# Nanobody edits along a strand and helix of acylphosphatase

A tryptophan projects from a helix of bacterial acylphosphatase, beside a strand whose backbone is open to hydrogen bonding. This surface is the target for a nanobody binder. All structures and binding changes described here are computational predictions, not experimental observations.

Target sequence: MAEPISMRVSVSGKVQGVFYRVTVQDWAQELGVKGWVRNEPDGSVTALLQHQHKPVLDEMLRRMWQGPPKAVVLTLHSEQLEAQLQYDEFSVLR

Starting binder: DVQLVESGGGSVQAGGSLRLSCAASGKILSILIMGWFRQAPGKEREGVAAGIWISGKTYYADSVKGRFTVSLDNAENTVYLQMNSLKPEDTALYYCAAGNAVTRNALSPSYYDYWGQGTQVTVSS

This is the structural model for those sequences.
């Protein structure tokens, strides 16, 4: 079984309290991306994204960079992760 | 570990054209932006052109807008800089750069994590 590409993504700006996490979950479910998204204490949002194909992850990242209508995304950072536990769904974490 | 290798530099007369290439290798899957910077002797390094990998959006310094075109080739992990209507003031060492973050200021070198060795462009009058 081919191991998926795993990325940790950090997003800053006006990204909490604007439906960011639930919108990211909706996109992930549409695109077949697994992992999670959560709010951070410093006001940022962090996500872990898993998929076997980079073009799908790129589309996910493009949507996260644009954000939902009420969000204002100022920065987006990604980091490719080493082998990770494979996720079966995409969860919003508290 | 990302490695960037520039090519395509050289000497040309004013009004001429050159095409620079920069191939990325290594842990390239999280690269979100690639761009071109230049440094003439005695001057600070300045941003020339950049492209956001995930959107395809491009940015240019005012001094090169309309003359230079940056393009991204996702399949080859390569960024190009087509330089037309070259002027003597374009003479510089041109660097390819890549980064793991995007912001609204794509021509600032502080947002780039990886740098090539540079390729010389010399434009004679």
């Amino acid at each position: 079984m081919a191991e998926p590409i795993s990325m940790r993504v950090s997003v800053s700006g006006k990204v909490q309290g604007v439906f960011y996490r639930v919108t990211v979950q909706d996109w992930a479910q549409e695109l077949g991306v697994k992992g999670w998204v959560r709010n951070e204490p410093d006001g940022s949002v962090t996500a872990l994204l898993q998929h076997q194909h980079k073009p799908v992850l790129d589309e996910m990242l493009r949507r996260m960079w644009q954000g939902p209508p009420k969000a204002v995304v100022l920065t987006l950072h990604s980091e490719q992760l080493e082998a990770q536990l494979q996720y079966d769904e995409f969860s919003v974490l508290r | 570990d990302v490695q960037l290798v520039e090519s395509g530099g050289g000497s040309v007369q004013a009004g001429g054209s050159l095409r620079l290439s920069c191939a990325a290798s290594g842990k390239i899957l999280s690269i979100l932006i690639m761009g071109w910077f230049r440094q003439a002797p005695g001057k600070e390094r300045e941003g020339v052109a950049a492209g956001i990998w995930i959107s395809g959006k491009t940015y240019y310094a005012d001094s090169v807008k309309g003359r230079f075109t940056v393009s991204l080739d996702n399949a080859e992990n390569t960024v190009y800089l087509q330089m037309n209507s070259l002027k003597p003031e374009d003479t510089a060492l041109y660097y390819c750069a890549a980064g793991n973050a995007v912001t609204r200021n794509a021509l600032s070198p502080s947002y780039y994590d990886y740098w090539g060795q540079g390729t010389q462009v010399t434009v004679s009058s």

Numbering is sequential along each chain and follows no antibody scheme. Target residues are identified as such; all others belong to the binder. Initially, CDR1 and CDR3 meet the target strand around Leu76 to Gln80, CDR2 meets the helix, and CDR3 also reaches the tryptophan, target Trp65. Each trial edits the current lead, the best design so far, and is compared with it.

## The strand edge and neighboring helix

Trial 1 changes Leu32 to Ile, Asn100 to Gln and Val102 to Asn. Leu32 lies against target Leu76, His77 and Ser78. Asn100 and Val102 form backbone hydrogen bonds with target Ser78 and Leu76, respectively, and Val102 also contacts target Trp65. In silico, these edits should sharply lower affinity. The variant cannot be placed reliably. A polar amide may suit the tryptophan poorly, but no edit is isolated.

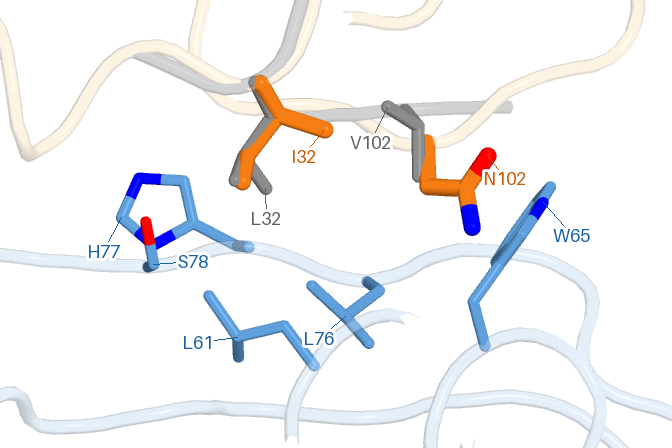
Val102 to Asn and Leu32 to Ile are overlaid on the earlier pose, with old side chains gray, new ones orange and target residues, including Trp65 and Leu76, blue. Throughout, dashed lines are the polar contacts of just the one model drawn; the discussion ignores those that don't recur across predictions.

Trial 2 changes Leu29 to Trp and Ile52 to Trp. Leu29 in CDR1 sits among target Ile5, Lys54 and Gln80, while Ile52 in CDR2 grazes target Trp65. The predicted effect on binding is strongly unfavorable. Trp29 keeps the same partners, Trp52 finds no stable one, and Ile54 gains target Asp58. The contacts do not explain the loss, although the bulky rings may be hard to accommodate.

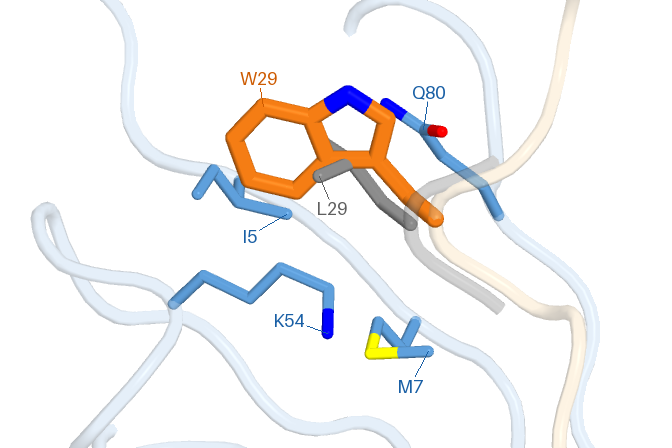
Leu29 to Trp is shown with target Ile5, Met7, Lys54 and Gln80.

Trial 3 changes Leu32 to Tyr, Ile54 to Gly and Val102 to Pro. Leu32 and Val102 line the strand, and Ile54 rests against target Leu61 and Arg62 on the helix. If these edits were made, binding would be expected to suffer severely. No dependable pose emerges. Proline lacks the backbone NH used in strand pairing and glycine has no side chain to pack, so either could contribute.

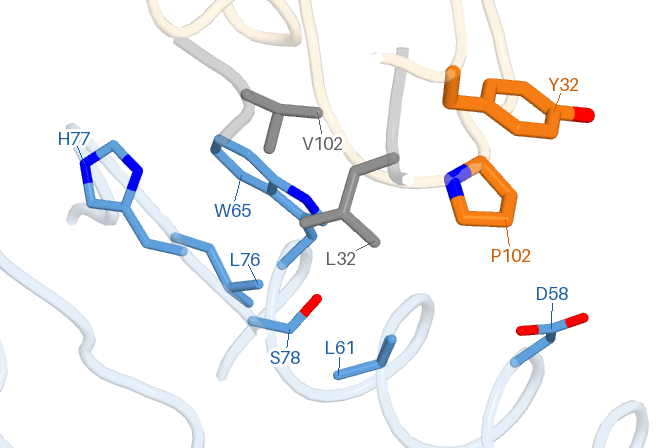
Leu32 to Tyr and Val102 to Pro appear near target Leu61, Trp65 and Leu76.

Trial 4 changes Ser30 to Pro and Val102 to Thr. Ser30 hydrogen-bonds through its backbone to target Ser78 and contacts target Glu79 and Gln80; Val102 touches target Trp65 and Leu76. The prediction reads as a large loss for binding. The bound arrangement is uncertain. Proline may distort CDR1, while threonine brings a hydroxyl into a nonpolar contact.

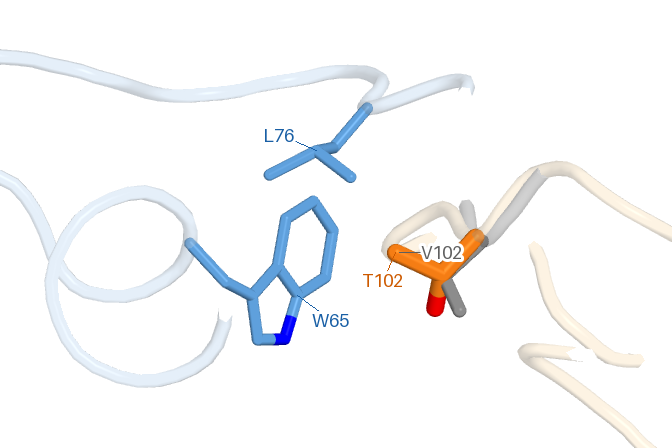
Val102 to Thr is shown beside target Trp65 and Leu76.

Trial 5 changes Ile54 to Thr and Arg104 to Ser. Ile54 contacts target Leu61 and Arg62, whereas Arg104 in CDR3 only skims target Trp65, Val73 and Leu74. The computed result is that binding deteriorates greatly. Thr54 trades its partners for target Asp58, and Ser104 remains marginal. Lost hydrophobic packing against the helix is a plausible cause.

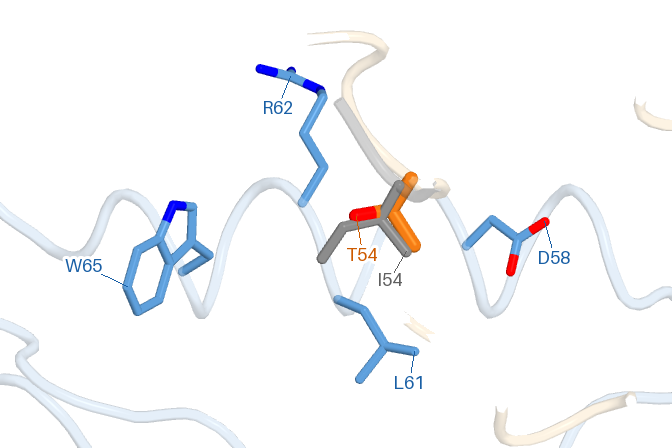
Ile54 to Thr is shown with target Asp58, Leu61 and Arg62.

Trial 6 changes Leu29 to Glu, Val102 to Trp and Thr103 to Tyr. Their respective target partners include Ile5, Trp65 and Thr75. With these edits, predicted affinity falls steeply. New contacts cannot be assigned with confidence. A charge beside target Ile5 may be costly, as may crowding by aromatic rings along the strand.

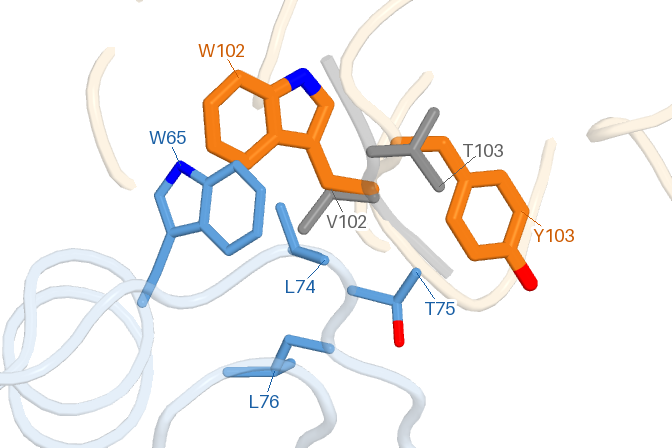
Val102 to Trp and Thr103 to Tyr are overlaid on the earlier pose near target Trp65, Thr75 and Leu76.

Trial 7 changes Ile54 to Val, Asn100 to Phe and Asp113 to Lys. Ile54 meets the helix, Asn100 pairs with target Ser78, and Asp113 has no persistent target contact. In silico, the combination should lower affinity substantially. Val54 and Phe100 preserve the earlier contacts. Ser30 gains a hydrogen bond to the target Gln80 backbone, but both it and Leu32 lose some strand packing, suggesting an indirect disturbance of CDR1.

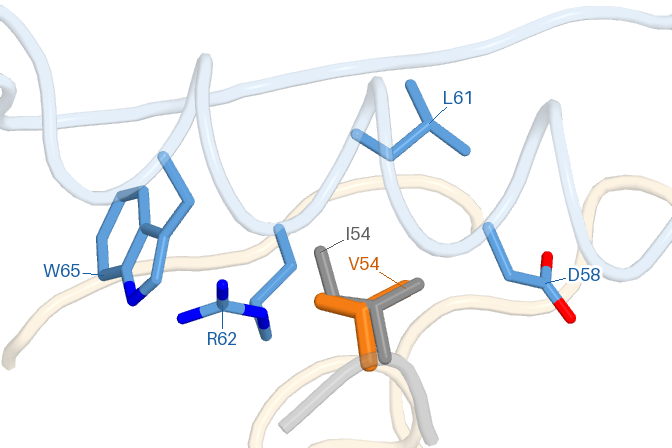
Ile54 to Val appears beside target Leu61, Arg62 and Trp65.

## The CDR1 contact surface

Trial 8 changes Ile28 to Leu, Ser30 to Tyr and Leu32 to Val. Ile28 brushes target Gln80, while Ser30 and Leu32 together cover target Leu76 through Gln80. Evaluated computationally, the edits are strongly unfavorable for binding. Tyr30 retains the backbone bond and Asn100 gains a hydrogen bond to target His77, but Val32 scarcely reaches the target. Valine may be too short for this position.

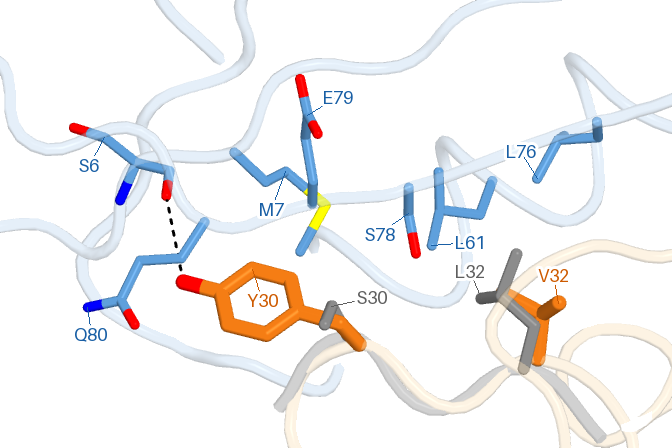
Ser30 to Tyr and Leu32 to Val are shown with target Leu76, Ser78, Glu79 and Gln80.

Trial 9 changes Leu29 to Tyr, Ser30 to Arg and Leu32 to Tyr. These residues follow the target strand from Gln80 back to Leu76. If the edits were made, binding would probably be badly compromised, according to the prediction. No trustworthy placement is found. The larger side chains may collectively hold CDR1 away from the strand.

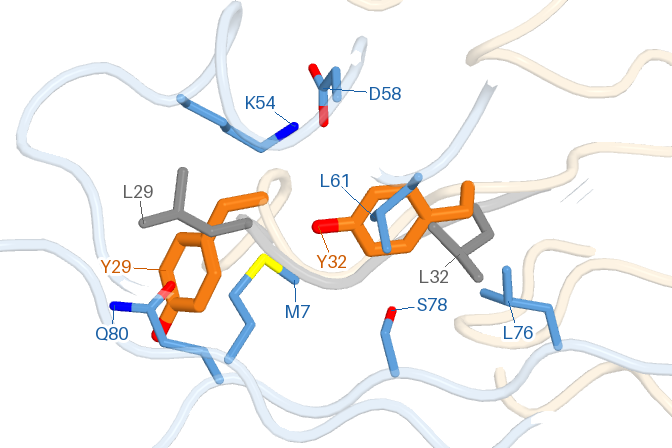
Leu32 to Tyr and Leu29 to Tyr appear with target Lys54, Leu61, Leu76 and Gln80.

Trial 10 changes Leu29 to Asp and Pro109 to Phe. Leu29 contacts target Ile5, Lys54 and Gln80, while Pro109 in CDR3 has no lasting partner. The edits amount to a predicted loss for binding, and the starting design remains the current lead. Asp29 keeps target Lys54 and Gln80 but loses target Ile5. Any attraction to the lysine may fail to repay that nonpolar contact.

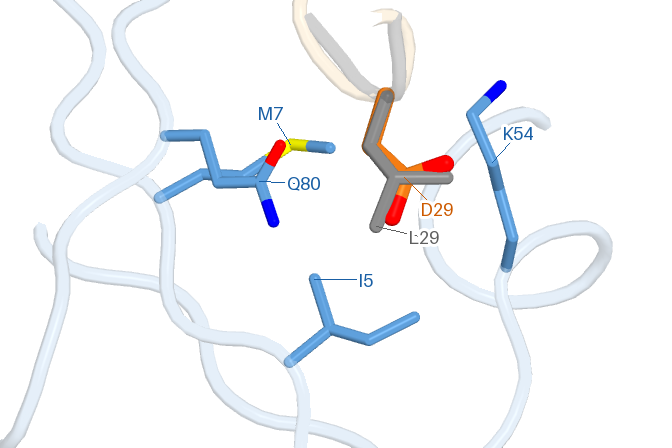
Leu29 to Asp is shown among target Ile5, Lys54 and Gln80.

## CDR3 along the strand

Trial 11 changes Asn100 to Thr and Ala101 to Thr. Asn100 pairs with the target Ser78 backbone, and Ala101 leans on target His77. The computed result is that binding improves, and both edits enter the current lead. Each threonine hydrogen-bonds to target His77, as does the Thr100 backbone, while strand pairing persists. Ser30 exchanges packing against target Gln80 for a bond to its backbone; Leu32 loses packing with target His77, and Thr103 with target Thr75. Short hydroxyl side chains likely suit the histidine ring, which can donate and accept hydrogen bonds.

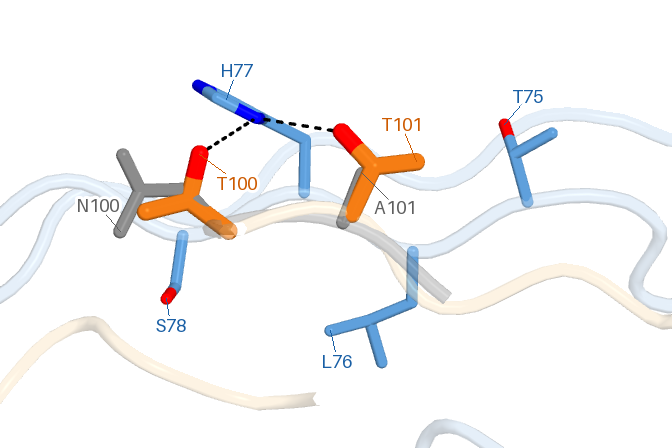
Asn100 to Thr and Ala101 to Thr are shown beside target His77 and Ser78.

Trial 12 changes Leu32 to Ile, Val102 to Ile and Thr103 to Trp. Leu32 now contacts target Leu76 and Ser78, Val102 joins target Trp65 and Leu76, and Thr103 lightly touches target Trp65, Leu74 and Thr75. With these edits, modelled affinity falls sharply. The pose is unresolved. Altered branching or the bulk of Trp103 could interfere, but their effects cannot be separated here.

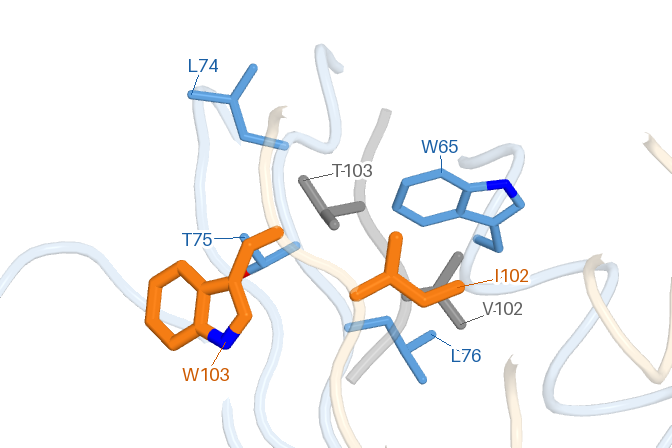
Thr103 to Trp and Val102 to Ile are overlaid on the earlier pose near target Trp65, Leu74 and Thr75.

Trial 13 changes Leu32 to Ala, Ile54 to Tyr and Thr103 to Val. Leu32 rests on the strand, Thr103 grazes it, and Ile54 now contacts target Asp58, Leu61 and Arg62. In silico, affinity should drop greatly. Tyr54 and Val103 keep their neighbors, and Ser55 and Thr101 gain packing. However, Ala32 disengages, and Ser30 loses its bond to target Ser78 and its contact with target Glu79. Leucine may therefore help seat the surrounding loop.

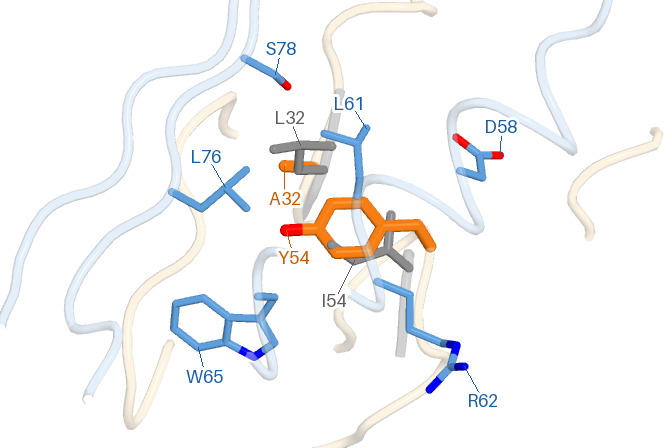
Ile54 to Tyr and Leu32 to Ala appear with target Leu61, Arg62, Leu76 and Ser78.

Trial 14 changes Thr101 to Glu and Val102 to Gln. Thr101 hydrogen-bonds to target His77, while Val102 contacts target Trp65 and pairs with target Leu76. The computational assessment of binding is strongly unfavorable. Gln102 retains those contacts, and Glu101 lies against target Thr75 and His77, but the histidine's bonds to position 101 and the Thr100 backbone disappear. Bonding to target Gln80 shifts from Ser30 to Leu29. A weaker histidine network and added polarity beside the tryptophan may both matter.

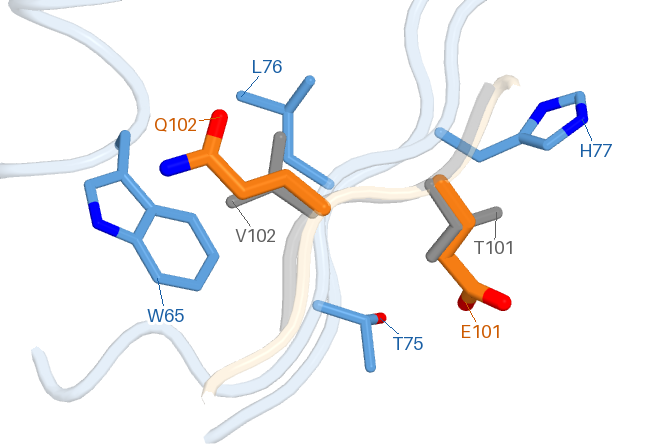
Val102 to Gln and Thr101 to Glu are shown with target Trp65, Thr75 and His77.

## The tryptophan and its surroundings

Trial 15 changes Trp53 to Thr, Ser55 to Thr and Val102 to Ile. Neither CDR2 residue contacts the target consistently, while Val102 sits against target Trp65. If these edits were made, binding would be expected to improve, and all are carried forward. Ile102 keeps the backbone pairing and adds packing against target Leu76, as Thr101 does against target His77. Thr55 brushes target Arg62 and Trp65, and Thr53 stays unengaged. Isoleucine may fill the space better, though it is not isolated. Its tolerance here suggests that its companion edits drove the loss in trial 12.

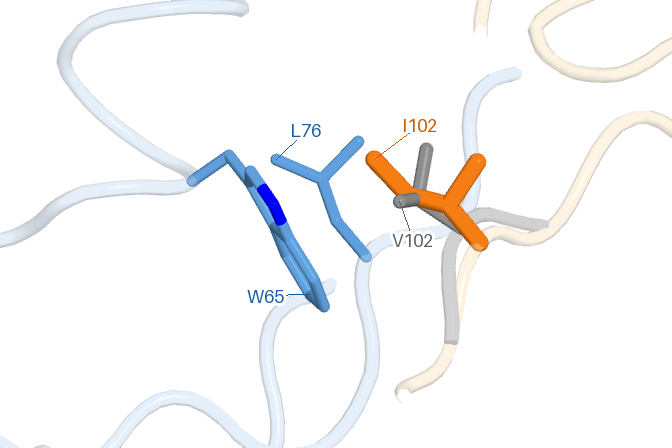
Val102 to Ile is shown beside target Trp65 and Leu76.

Trial 16 changes Ile54 to Gly, Ile102 to Pro and Arg104 to Leu. Ile54 covers the helix, Ile102 pairs with the strand, and Arg104 skims target Trp65 and Val72 through Leu74. The prediction points to a major loss for binding. No reliable complex results. As in trial 3, glycine probably removes helix packing while proline disrupts strand pairing, leaving the effect of Leu104 unknown.

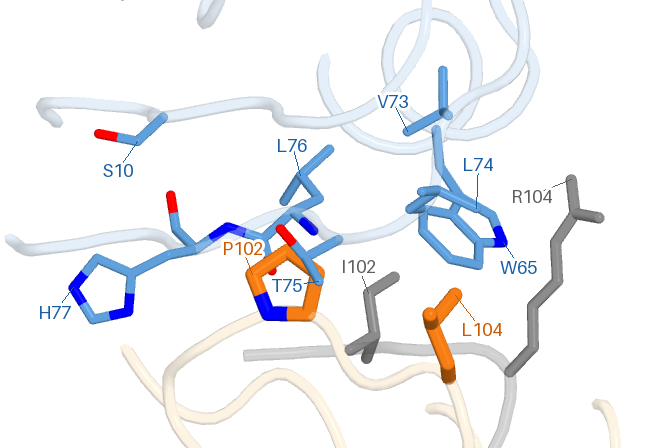
Ile102 to Pro and Arg104 to Leu are overlaid on the earlier pose near target Trp65, Leu74 and Leu76.

Trial 17 changes Leu29 to Phe, Thr101 to Ser and Asn105 to Arg. Leu29 meets target Ile5, Lys54 and Gln80, Thr101 engages target His77, and Asn105 has no stable partner. In this case, predicted binding deteriorates. Phe29 and Ser101 keep those contacts, and Arg105 adds none. The Phe29 backbone replaces Ser30 in bonding to target Gln80, and Leu32 regains target His77. These small shifts offer no clear explanation.

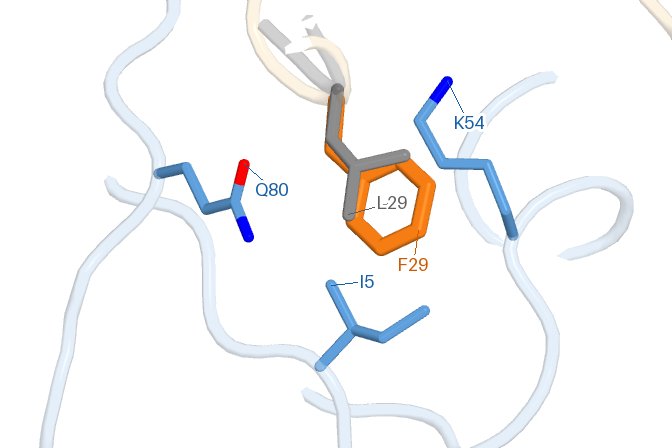
Leu29 to Phe appears among target Ile5, Lys54 and Gln80.

Trial 18 changes Arg104 to Leu, Ser108 to Leu and Tyr111 to Thr, all in CDR3. Arg104 makes glancing contact around target Trp65 and Leu74, and the others have no regular partners. With these edits, predicted affinity rises, and all join the current lead. Leu104 settles against target Trp65 and Leu74, although Ile102 loses its packing with target Leu76. Leucine plausibly suits this nonpolar patch better than charged arginine. Leu108 and Thr111 remain unengaged but could contribute indirectly.

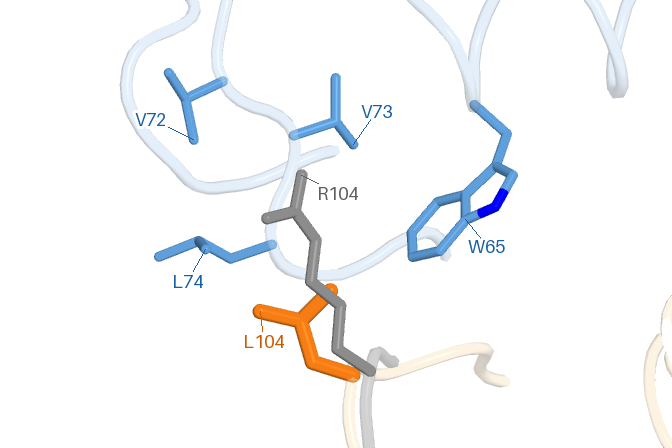
Arg104 to Leu is shown with target Trp65, Val72, Val73 and Leu74.

Trial 19 changes Ser30 to Asn, Ile54 to Asn and Thr100 to Leu. Ser30 hydrogen-bonds to target Ser78 and Gln80, Ile54 lies on the helix, and Thr100 bonds to target His77 and Ser78. In silico, the edits should lower affinity severely. The bound geometry is too uncertain to interpret. Removing hydrogen-bonding hydroxyls and making the helix contact polar are both plausible costs.

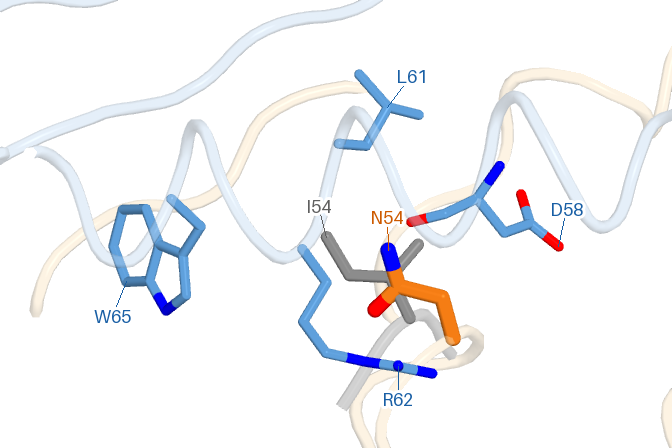
Ile54 to Asn is overlaid on the earlier pose beside target Asp58, Leu61 and Arg62.

## The assembled interface

The best design overall comes from trial 18. It carries Trp53 to Thr, Ser55 to Thr, Asn100 to Thr, Ala101 to Thr, Val102 to Ile, Arg104 to Leu, Ser108 to Leu and Tyr111 to Thr. Its predicted binding is far better than that of the starting design, and its interface is modelled with confidence.

Final binder: DVQLVESGGGSVQAGGSLRLSCAASGKILSILIMGWFRQAPGKEREGVAAGITITGKTYYADSVKGRFTVSLDNAENTVYLQMNSLKPEDTALYYCAAGTTITLNALLPSTYDYWGQGTQVTVSS

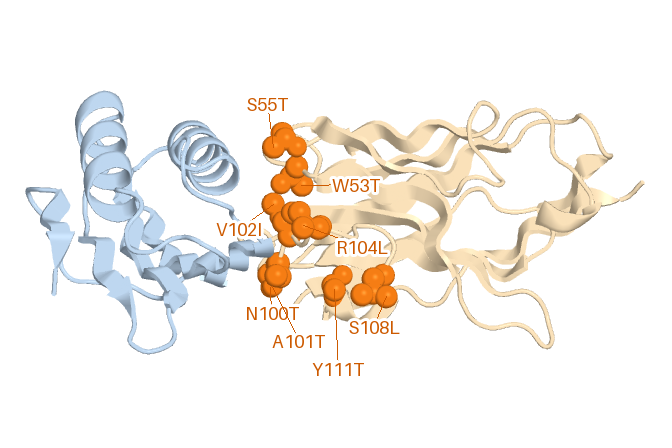
The final complex shows the target in pale blue and the binder in pale orange, with side chains that differ from the start as orange spheres.

The predictions favor a binder that pairs its backbone with the target strand, through position 100 to target Ser78 and position 102 to target Leu76. Around this pairing they favor small hydroxyl side chains: threonines at 100 and 101 for target His77, and serine at 30 for the target Gln80 backbone. Elsewhere they favor medium-sized aliphatic residues, with Ile102 and Leu104 against target Trp65, Ile54 on the helix at target Leu61, Leu32 over target Leu76 and Leu29 beside target Ile5.

Because every trial combines edits, these preferences remain inferences. With that caution, the predictions argue against proline at 30 or 102, polar replacements at 54 or 102, acidic residues at 29, and aromatic bulk at 29, 32 or 103. Even conservative replacements of Leu32 or Ile54 occur only in designs predicted to bind far worse, which favors retaining both.